Engineer: A phenylalanine on a loop marks this site on the target, a RelE/StbE family mRNA interferase toxin from Candidatus Taylorbacteria. The binder is a nanobody, numbered sequentially rather than by an antibody scheme.

The target sequence is MIQKKAAKQQAIFSRNPFHPSLNSEEIAPKERAIWTFRVDRKYRIAFRFVDGRTVLLLTVGPHDWIYKLFR

The starting binder is EVQLVESGGGLVQAGGSLRLSCAASGSISRPIVRRWYRQAPGKQRELVASIYSSGSTYYVDSVKGRFTISRDNAENTLYLQMNSLKPEDTAVYYCWDLRNNESSWAYWGQGTQVTVSS

In silico complex, binder last:
Amino acid sequence: MIQKKAAKQQAIFSRNPFHPSLNSEEIAPKERAIWTFRVDRKYRIAFRFVDGRTVLLLTVGPHDWIYKLFR
Amino acid sequence: EVQLVESGGGLVQAGGSLRLSCAASGSISRPIVRRWYRQAPGKQRELVASIYSSGSTYYVDSVKGRFTISRDNAENTLYLQMNSLKPEDTAVYYCWDLRNNESSWAYWGQGTQVTVSS
């Protein structure tokens, strides 16, 4: 179930990472330059902008867990 | 596509000041986030300061109170005012833009050298 939702949101992301349904946001601490986009109510994907249209997908997990992981 | 050109770097004595500029051209979209990074010899590139579309700013601890990031949206120019410069601030300074463009999202400038002599 989560894999299908993640794939759907990744397809939206690849076209436009700022699409409203993604709720893309940069998380603290800001010096790490880590962003997340929404998969569903509970889960987000962490990523970093690299260059051009290139992004690095880092991990998927619950919102609070991601914040703790990159603290 | 967006092009970023930094200027204002140079050689300055410790305690001095410099103002860096980053002119952006080639985009009609507004920046989501604009940043200054720096890279000292033999070190990894590090964040210095950010300014968000809201106007909110962020500074790393080593520059707080000494550096000020600002922008002129009418001229699409980003600034970094650097005061009370230290030899540790010696680095190549890069501007960076995040924009919602069709062709590309993240853009880097080519860098401008800042050298602070003791």

Analyst: That phenylalanine is the target's F18, which lies against the binder's CDR1 and CDR3. All structures and binding changes here are computed predictions, not observations. Each trial is compared with the template, the best design so far.

Engineer: What happens to binding with L98→Q in CDR3?

Analyst: It likely goes down. L98 rests against the target's F18, W35 and F49, and the variant has no reliable pose. A polar amide probably suits this aromatic patch poorly.

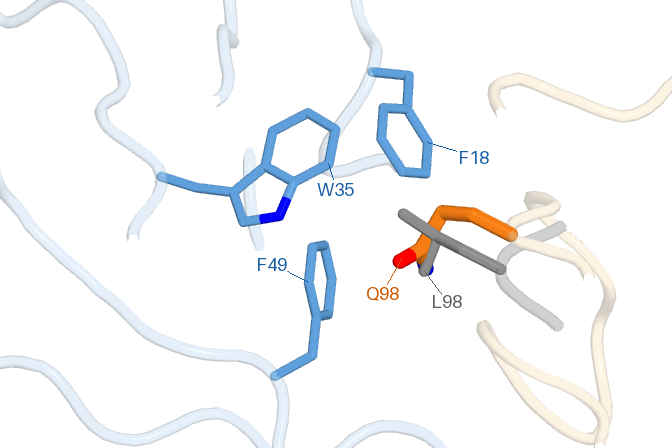
L98→Q beside target F18, W35 and F49, with the old side chain gray, the new one orange and target residues blue. Only one of the repeated predictions is pictured each time, with dashes for its possible hydrogen bonds; only those that persist from model to model count as bonds in the text.

Engineer: Which way do R35→Q and S104→Y together shift affinity?

Analyst: Likely downward. In CDR1, R35 forms a salt bridge with target E26; in CDR3, S104 hydrogen-bonds to the backbone of target G52. The variant cannot be placed confidently, and either lost charge or added bulk could be responsible.

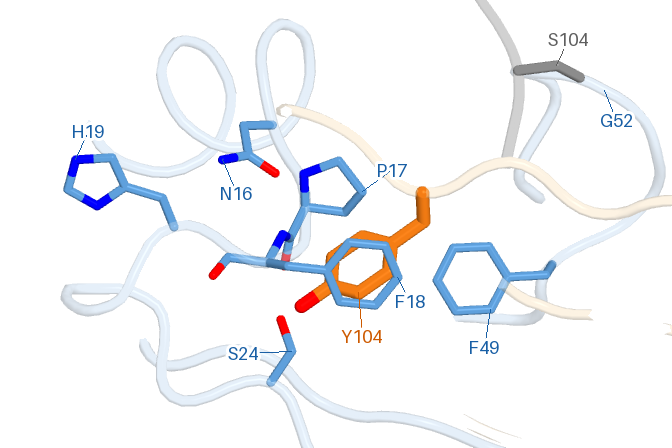
S104→Y, laid onto the template's pose, with target residues including F18, F49 and G52.

Engineer: Should we expect Y58→S in CDR2 to improve the binder?

Analyst: No, expect no meaningful change. Y58 leans on the target's helical K30 and E31 and hydrogen-bonds to E31. Serine only grazes K30, and binder D61 comes near the like-charged E31. The ring seems dispensable despite its contacts.

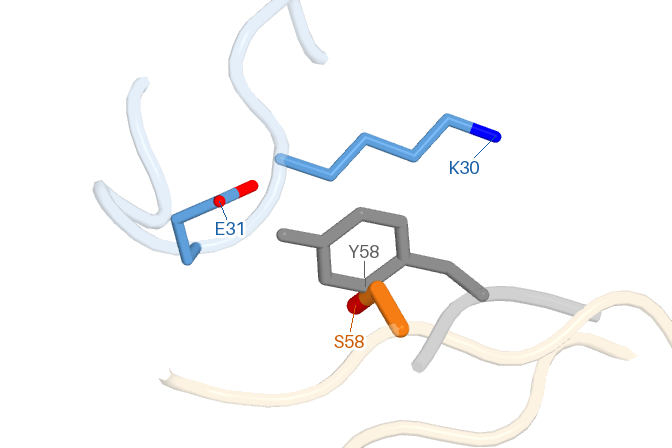
Y58→S with target K30 and E31.

Engineer: Does L98→W leave affinity intact?

Analyst: No, predicted affinity drops. Leucine's fit against target F18, W35 and F49 gives way to an uncertain pose. Tryptophan is hydrophobic too, but probably too large here.

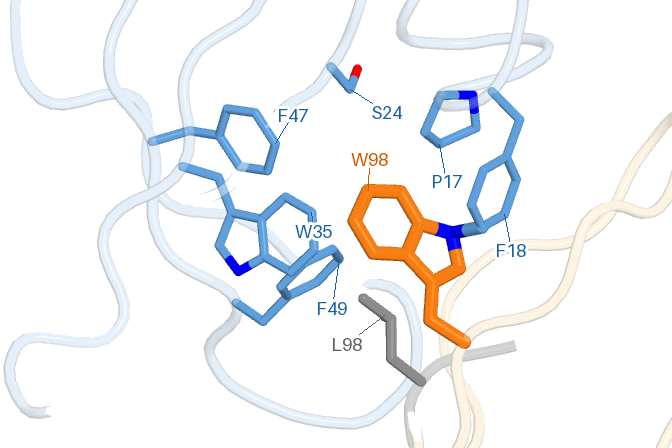
L98→W among target residues including F18, W35 and F49.

Engineer: What does Y52→L in CDR2 do to binding?

Analyst: It likely weakens it. Y52 lies against target E26 and hydrogen-bonds to it, while the leucine variant has no dependable pose. A purely nonpolar group may be a poor neighbour for that carboxylate.

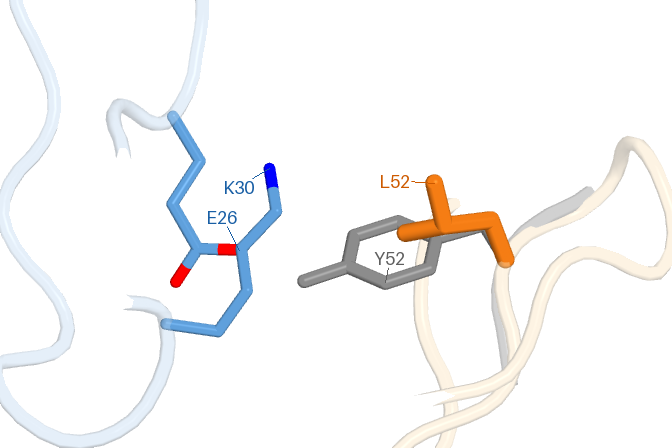
Y52→L with target E26 and K30.

Engineer: Predict the direction for L98→T with S104→A.

Analyst: Downward; affinity likely drops, and no convincing pose emerges. Threonine offers the target's aromatic patch less hydrophobic surface, and alanine lacks the hydroxyl that bonds to target G52. Their effects cannot be separated.

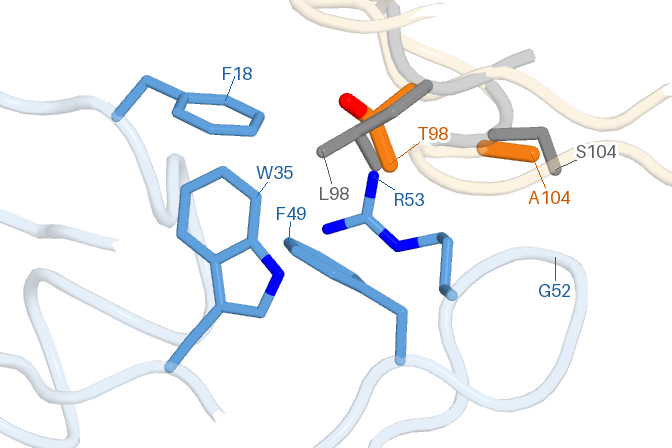
L98→T and S104→A with target F18, W35, F49, G52 and R53.

Engineer: If we introduce A106→T in CDR3, should the binder improve?

Analyst: Yes, improvement is expected, and this becomes the template. Alanine touches target D51 and pairs backbone to backbone with target G52. Threonine instead meets target F49 and bonds to G52's backbone through its side chain, so having both a methyl and a hydroxyl may help.

Binder N100 and N101 also gain hydrogen bonds to target N16 and R53 respectively, while binder W108 loses its bond to the backbone of target V50.

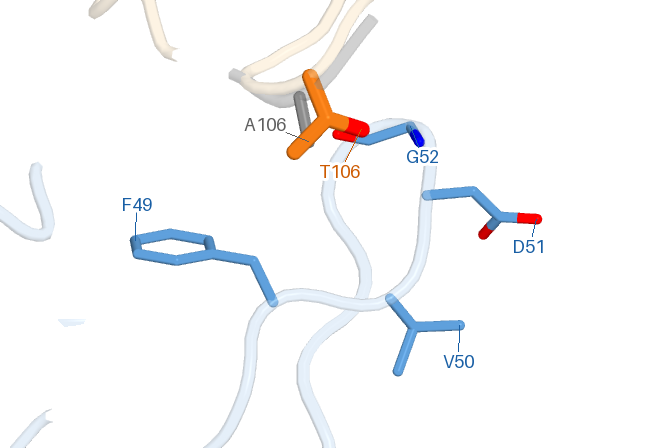
A106→T with target F49, V50, D51 and G52.

Engineer: Is affinity preserved with E102→V in CDR3?

Analyst: Yes, it is predicted to hold. Both residues bond to target R53 through their own backbone, which may be why the side chain matters little.

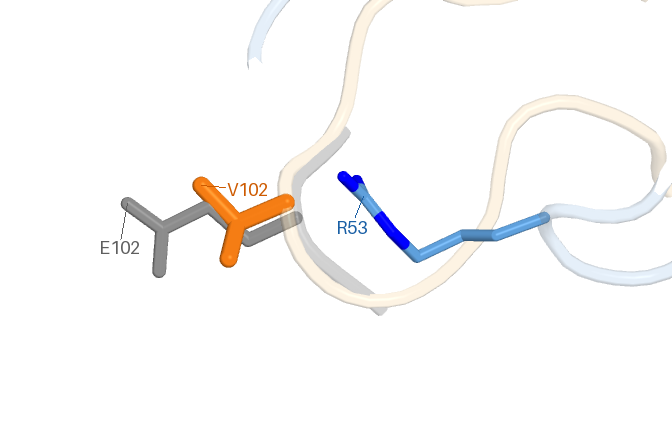
E102→V with target R53.

Engineer: What happens to binding with R35→G?

Analyst: It likely goes down. The salt bridge to target E26 disappears, glycine makes no lasting contact, and the binder sits differently. That charge pair may help set its orientation.

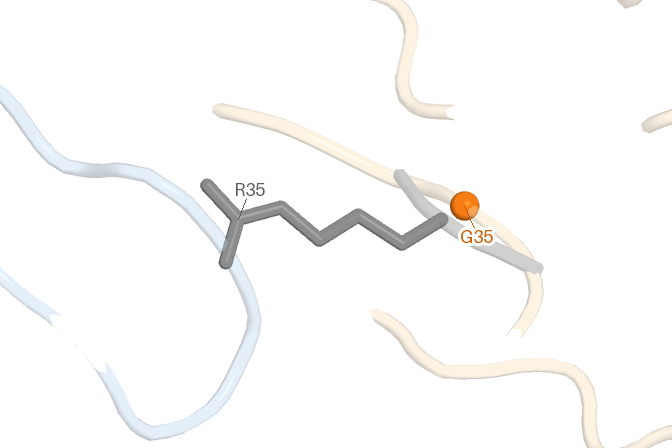
R35→G, with the old binder laid onto the new pose.

Engineer: Where do S103→G and S104→T in CDR3 send affinity?

Analyst: Likely downward. Position 103 only brushes target R53 either way. T104 still touches target G52 but lacks serine's hydrogen bond. Binder N101 loses its bond to R53, though T106 gains a backbone pairing with G52. Neither change can be blamed alone.

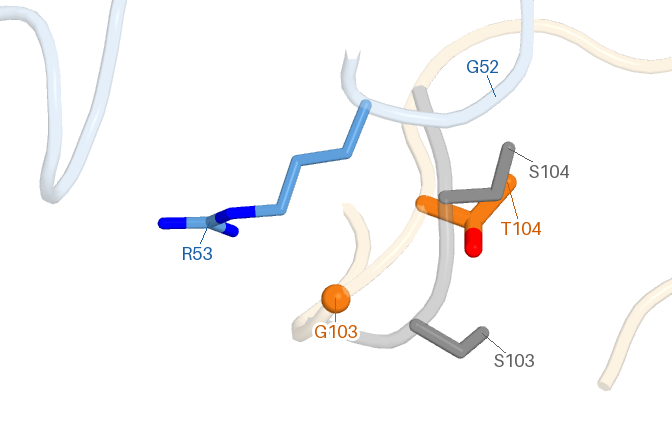
S103→G and S104→T with target G52 and R53.

Engineer: Should we expect a gain from Y52→D with S104→T?

Analyst: No, expect about the same binding. Aspartate gives up tyrosine's bond to target E26 and its contact with target K30, and T104 again touches target G52 without a hydrogen bond. Binder R35 nears the like-charged K30, while framework L47 and V60 pick up target K30 and E31.

That packing may compensate, but the contacts don't really explain why this pair is tolerated when Y52→L is not. The tyrosine's bond is apparently not essential.

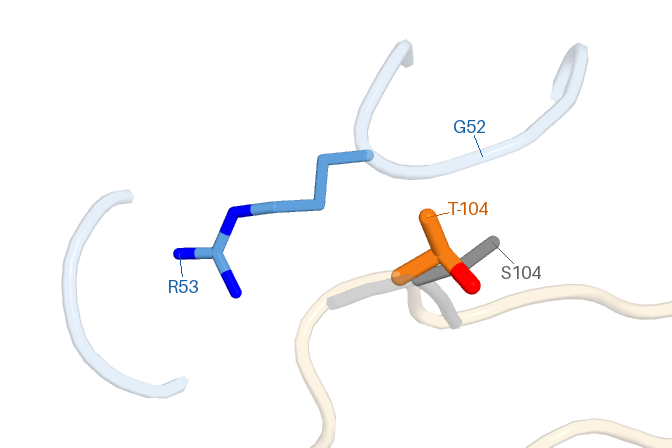
S104→T with target G52 and R53.

Engineer: Does R35→K with L98→I leave affinity intact?

Analyst: Predicted affinity actually increases, and both changes enter the template. Lysine keeps the salt bridge to target E26, and isoleucine keeps the contacts with target F18, W35 and F49. Binder L47 and V60 gain packing on target K30 and E31, N100 shifts from target F18 to N16, and E102 loses its bond to target R53. With charge and hydrophobicity conserved, the gain may reflect a subtler fit.

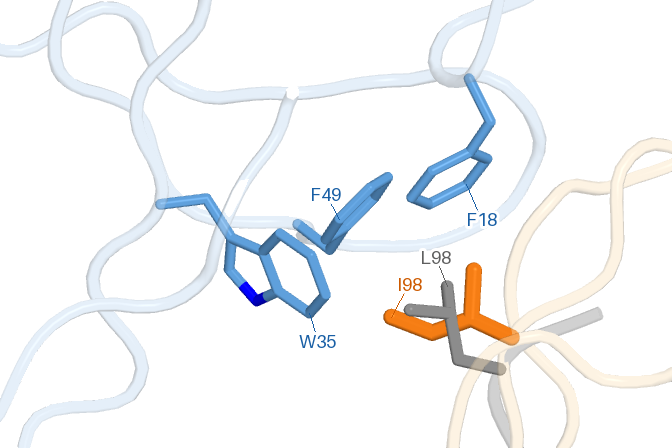
L98→I with target F18, W35 and F49.

Engineer: What happens with K35→E and Y52→G?

Analyst: Binding likely falls sharply, with no trustworthy pose. Glutamate puts a negative charge where lysine pairs with target E26, and glycine removes the side chain touching target E26 and K30. Repulsion is plausible, though both changes may contribute.

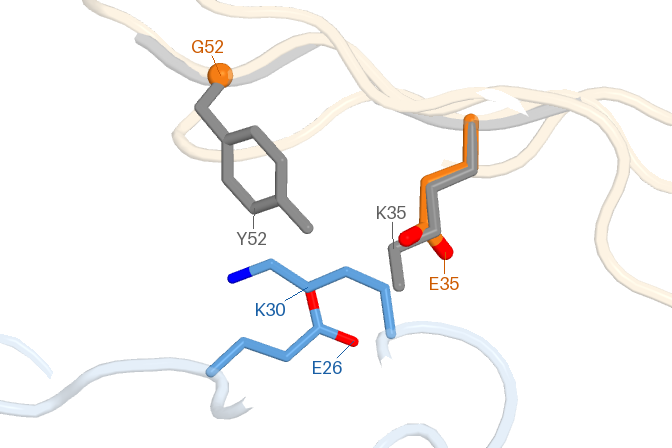
K35→E and Y52→G, laid onto the template's pose, with target E26 and K30.

Engineer: Which way do I32→V in CDR1 and I98→L shift affinity?

Analyst: Likely upward, and the template takes both. Valine touches target F18 as isoleucine does, and the restored leucine covers the same aromatic patch. Binder N100 returns from packing on target N16 to F18, E102 regains its bond to target R53, and W105 loses contact with target S14. CDR3 may settle better, but this trial cannot credit either change.

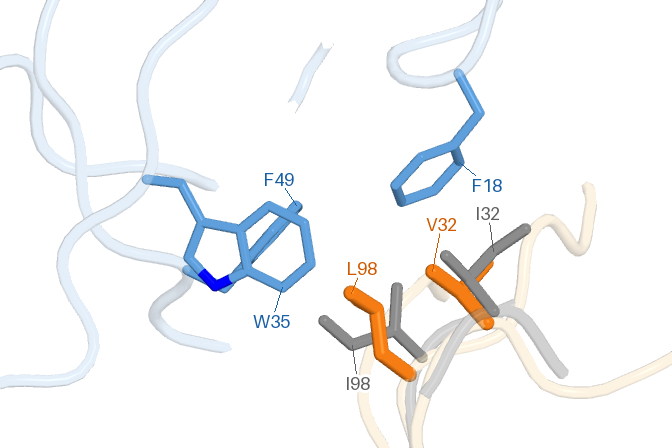
I32→V and I98→L with target F18, W35 and F49.

Engineer: Would S103→G alone improve the binder?

Analyst: No, expect no meaningful change. Serine and glycine both just skim target R53, so this side chain probably contributes little.

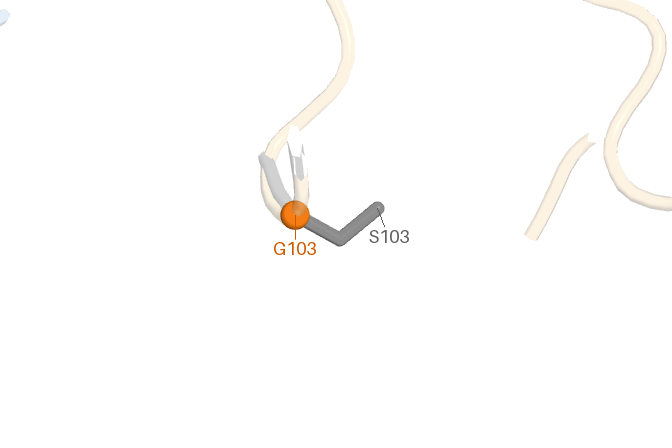
A close-up of S103→G.

Engineer: Does affinity hold with W96→Y plus S103→G?

Analyst: No, it is predicted to drop. Neither residue at 96, at the base of CDR3, keeps contact with the target, and G103 only grazes target G52 and R53. Binder N101 and E102 lose their bonds to R53, and S104's packing moves from G52 to R53, although V32 gains contact with target W35 and T106 a bond to G52.

Since S103→G alone is neutral, W96→Y is the likelier cause, perhaps because tryptophan supports the loop's shape.

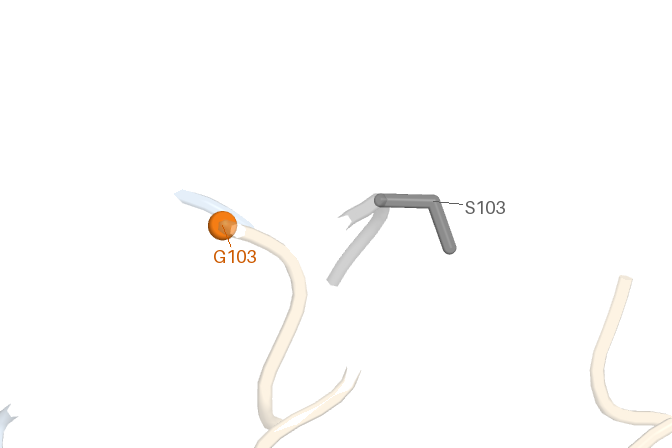
S103→G, with the old binder laid onto the new pose.

Engineer: What happens to binding with V32→I and S103→G?

Analyst: It likely stays put. Either residue at 32 touches target F18, and 103 remains at the fringe of target R53. This hints that the earlier gain from I32→V with I98→L owes more to the leucine.

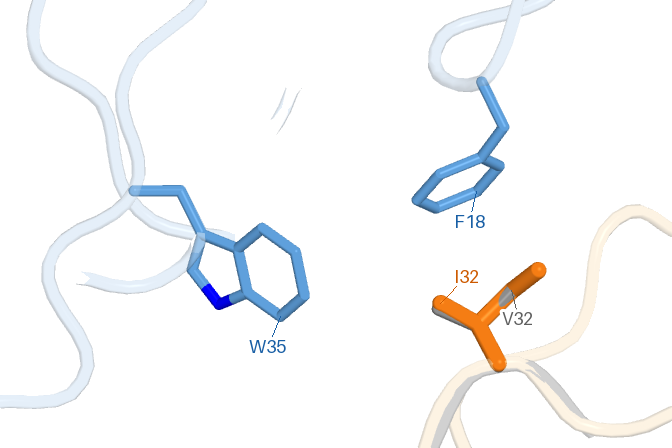
V32→I with target F18 and W35.

Engineer: Which design comes out best overall?

Analyst: The template carrying I32→V, R35→K and A106→T. It is predicted to bind far better than the start, with a confidently modelled interface.

Its sequence is EVQLVESGGGLVQAGGSLRLSCAASGSISRPVVRKWYRQAPGKQRELVASIYSSGSTYYVDSVKGRFTISRDNAENTLYLQMNSLKPEDTAVYYCWDLRNNESSWTYWGQGTQVTVSS

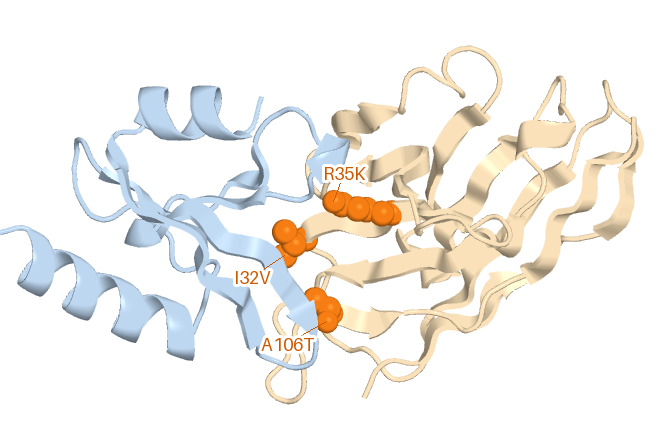
The final complex, target pale blue and binder pale orange, with side chains that differ from the start as orange spheres.

Engineer: So what does this target want from a binder?

Analyst: The predictions favor a medium-sized aliphatic residue at binder 98, probably best leucine, against target F18, W35 and F49, with valine or isoleucine at 32 beside F18. They favor a positive charge at binder 35 facing target E26, and threonine at 106 against target F49. Binder W105, never varied, covers target F13, P17, F49, R53 and V55 and pairs with G52's backbone.

Binder Y52, W96 and S104 look safest kept, while 58, 102 and 103 tolerate the substitutions tried. The predictions argue against polar or oversized side chains at 98, leucine at 52, and removing or reversing the charge at 35.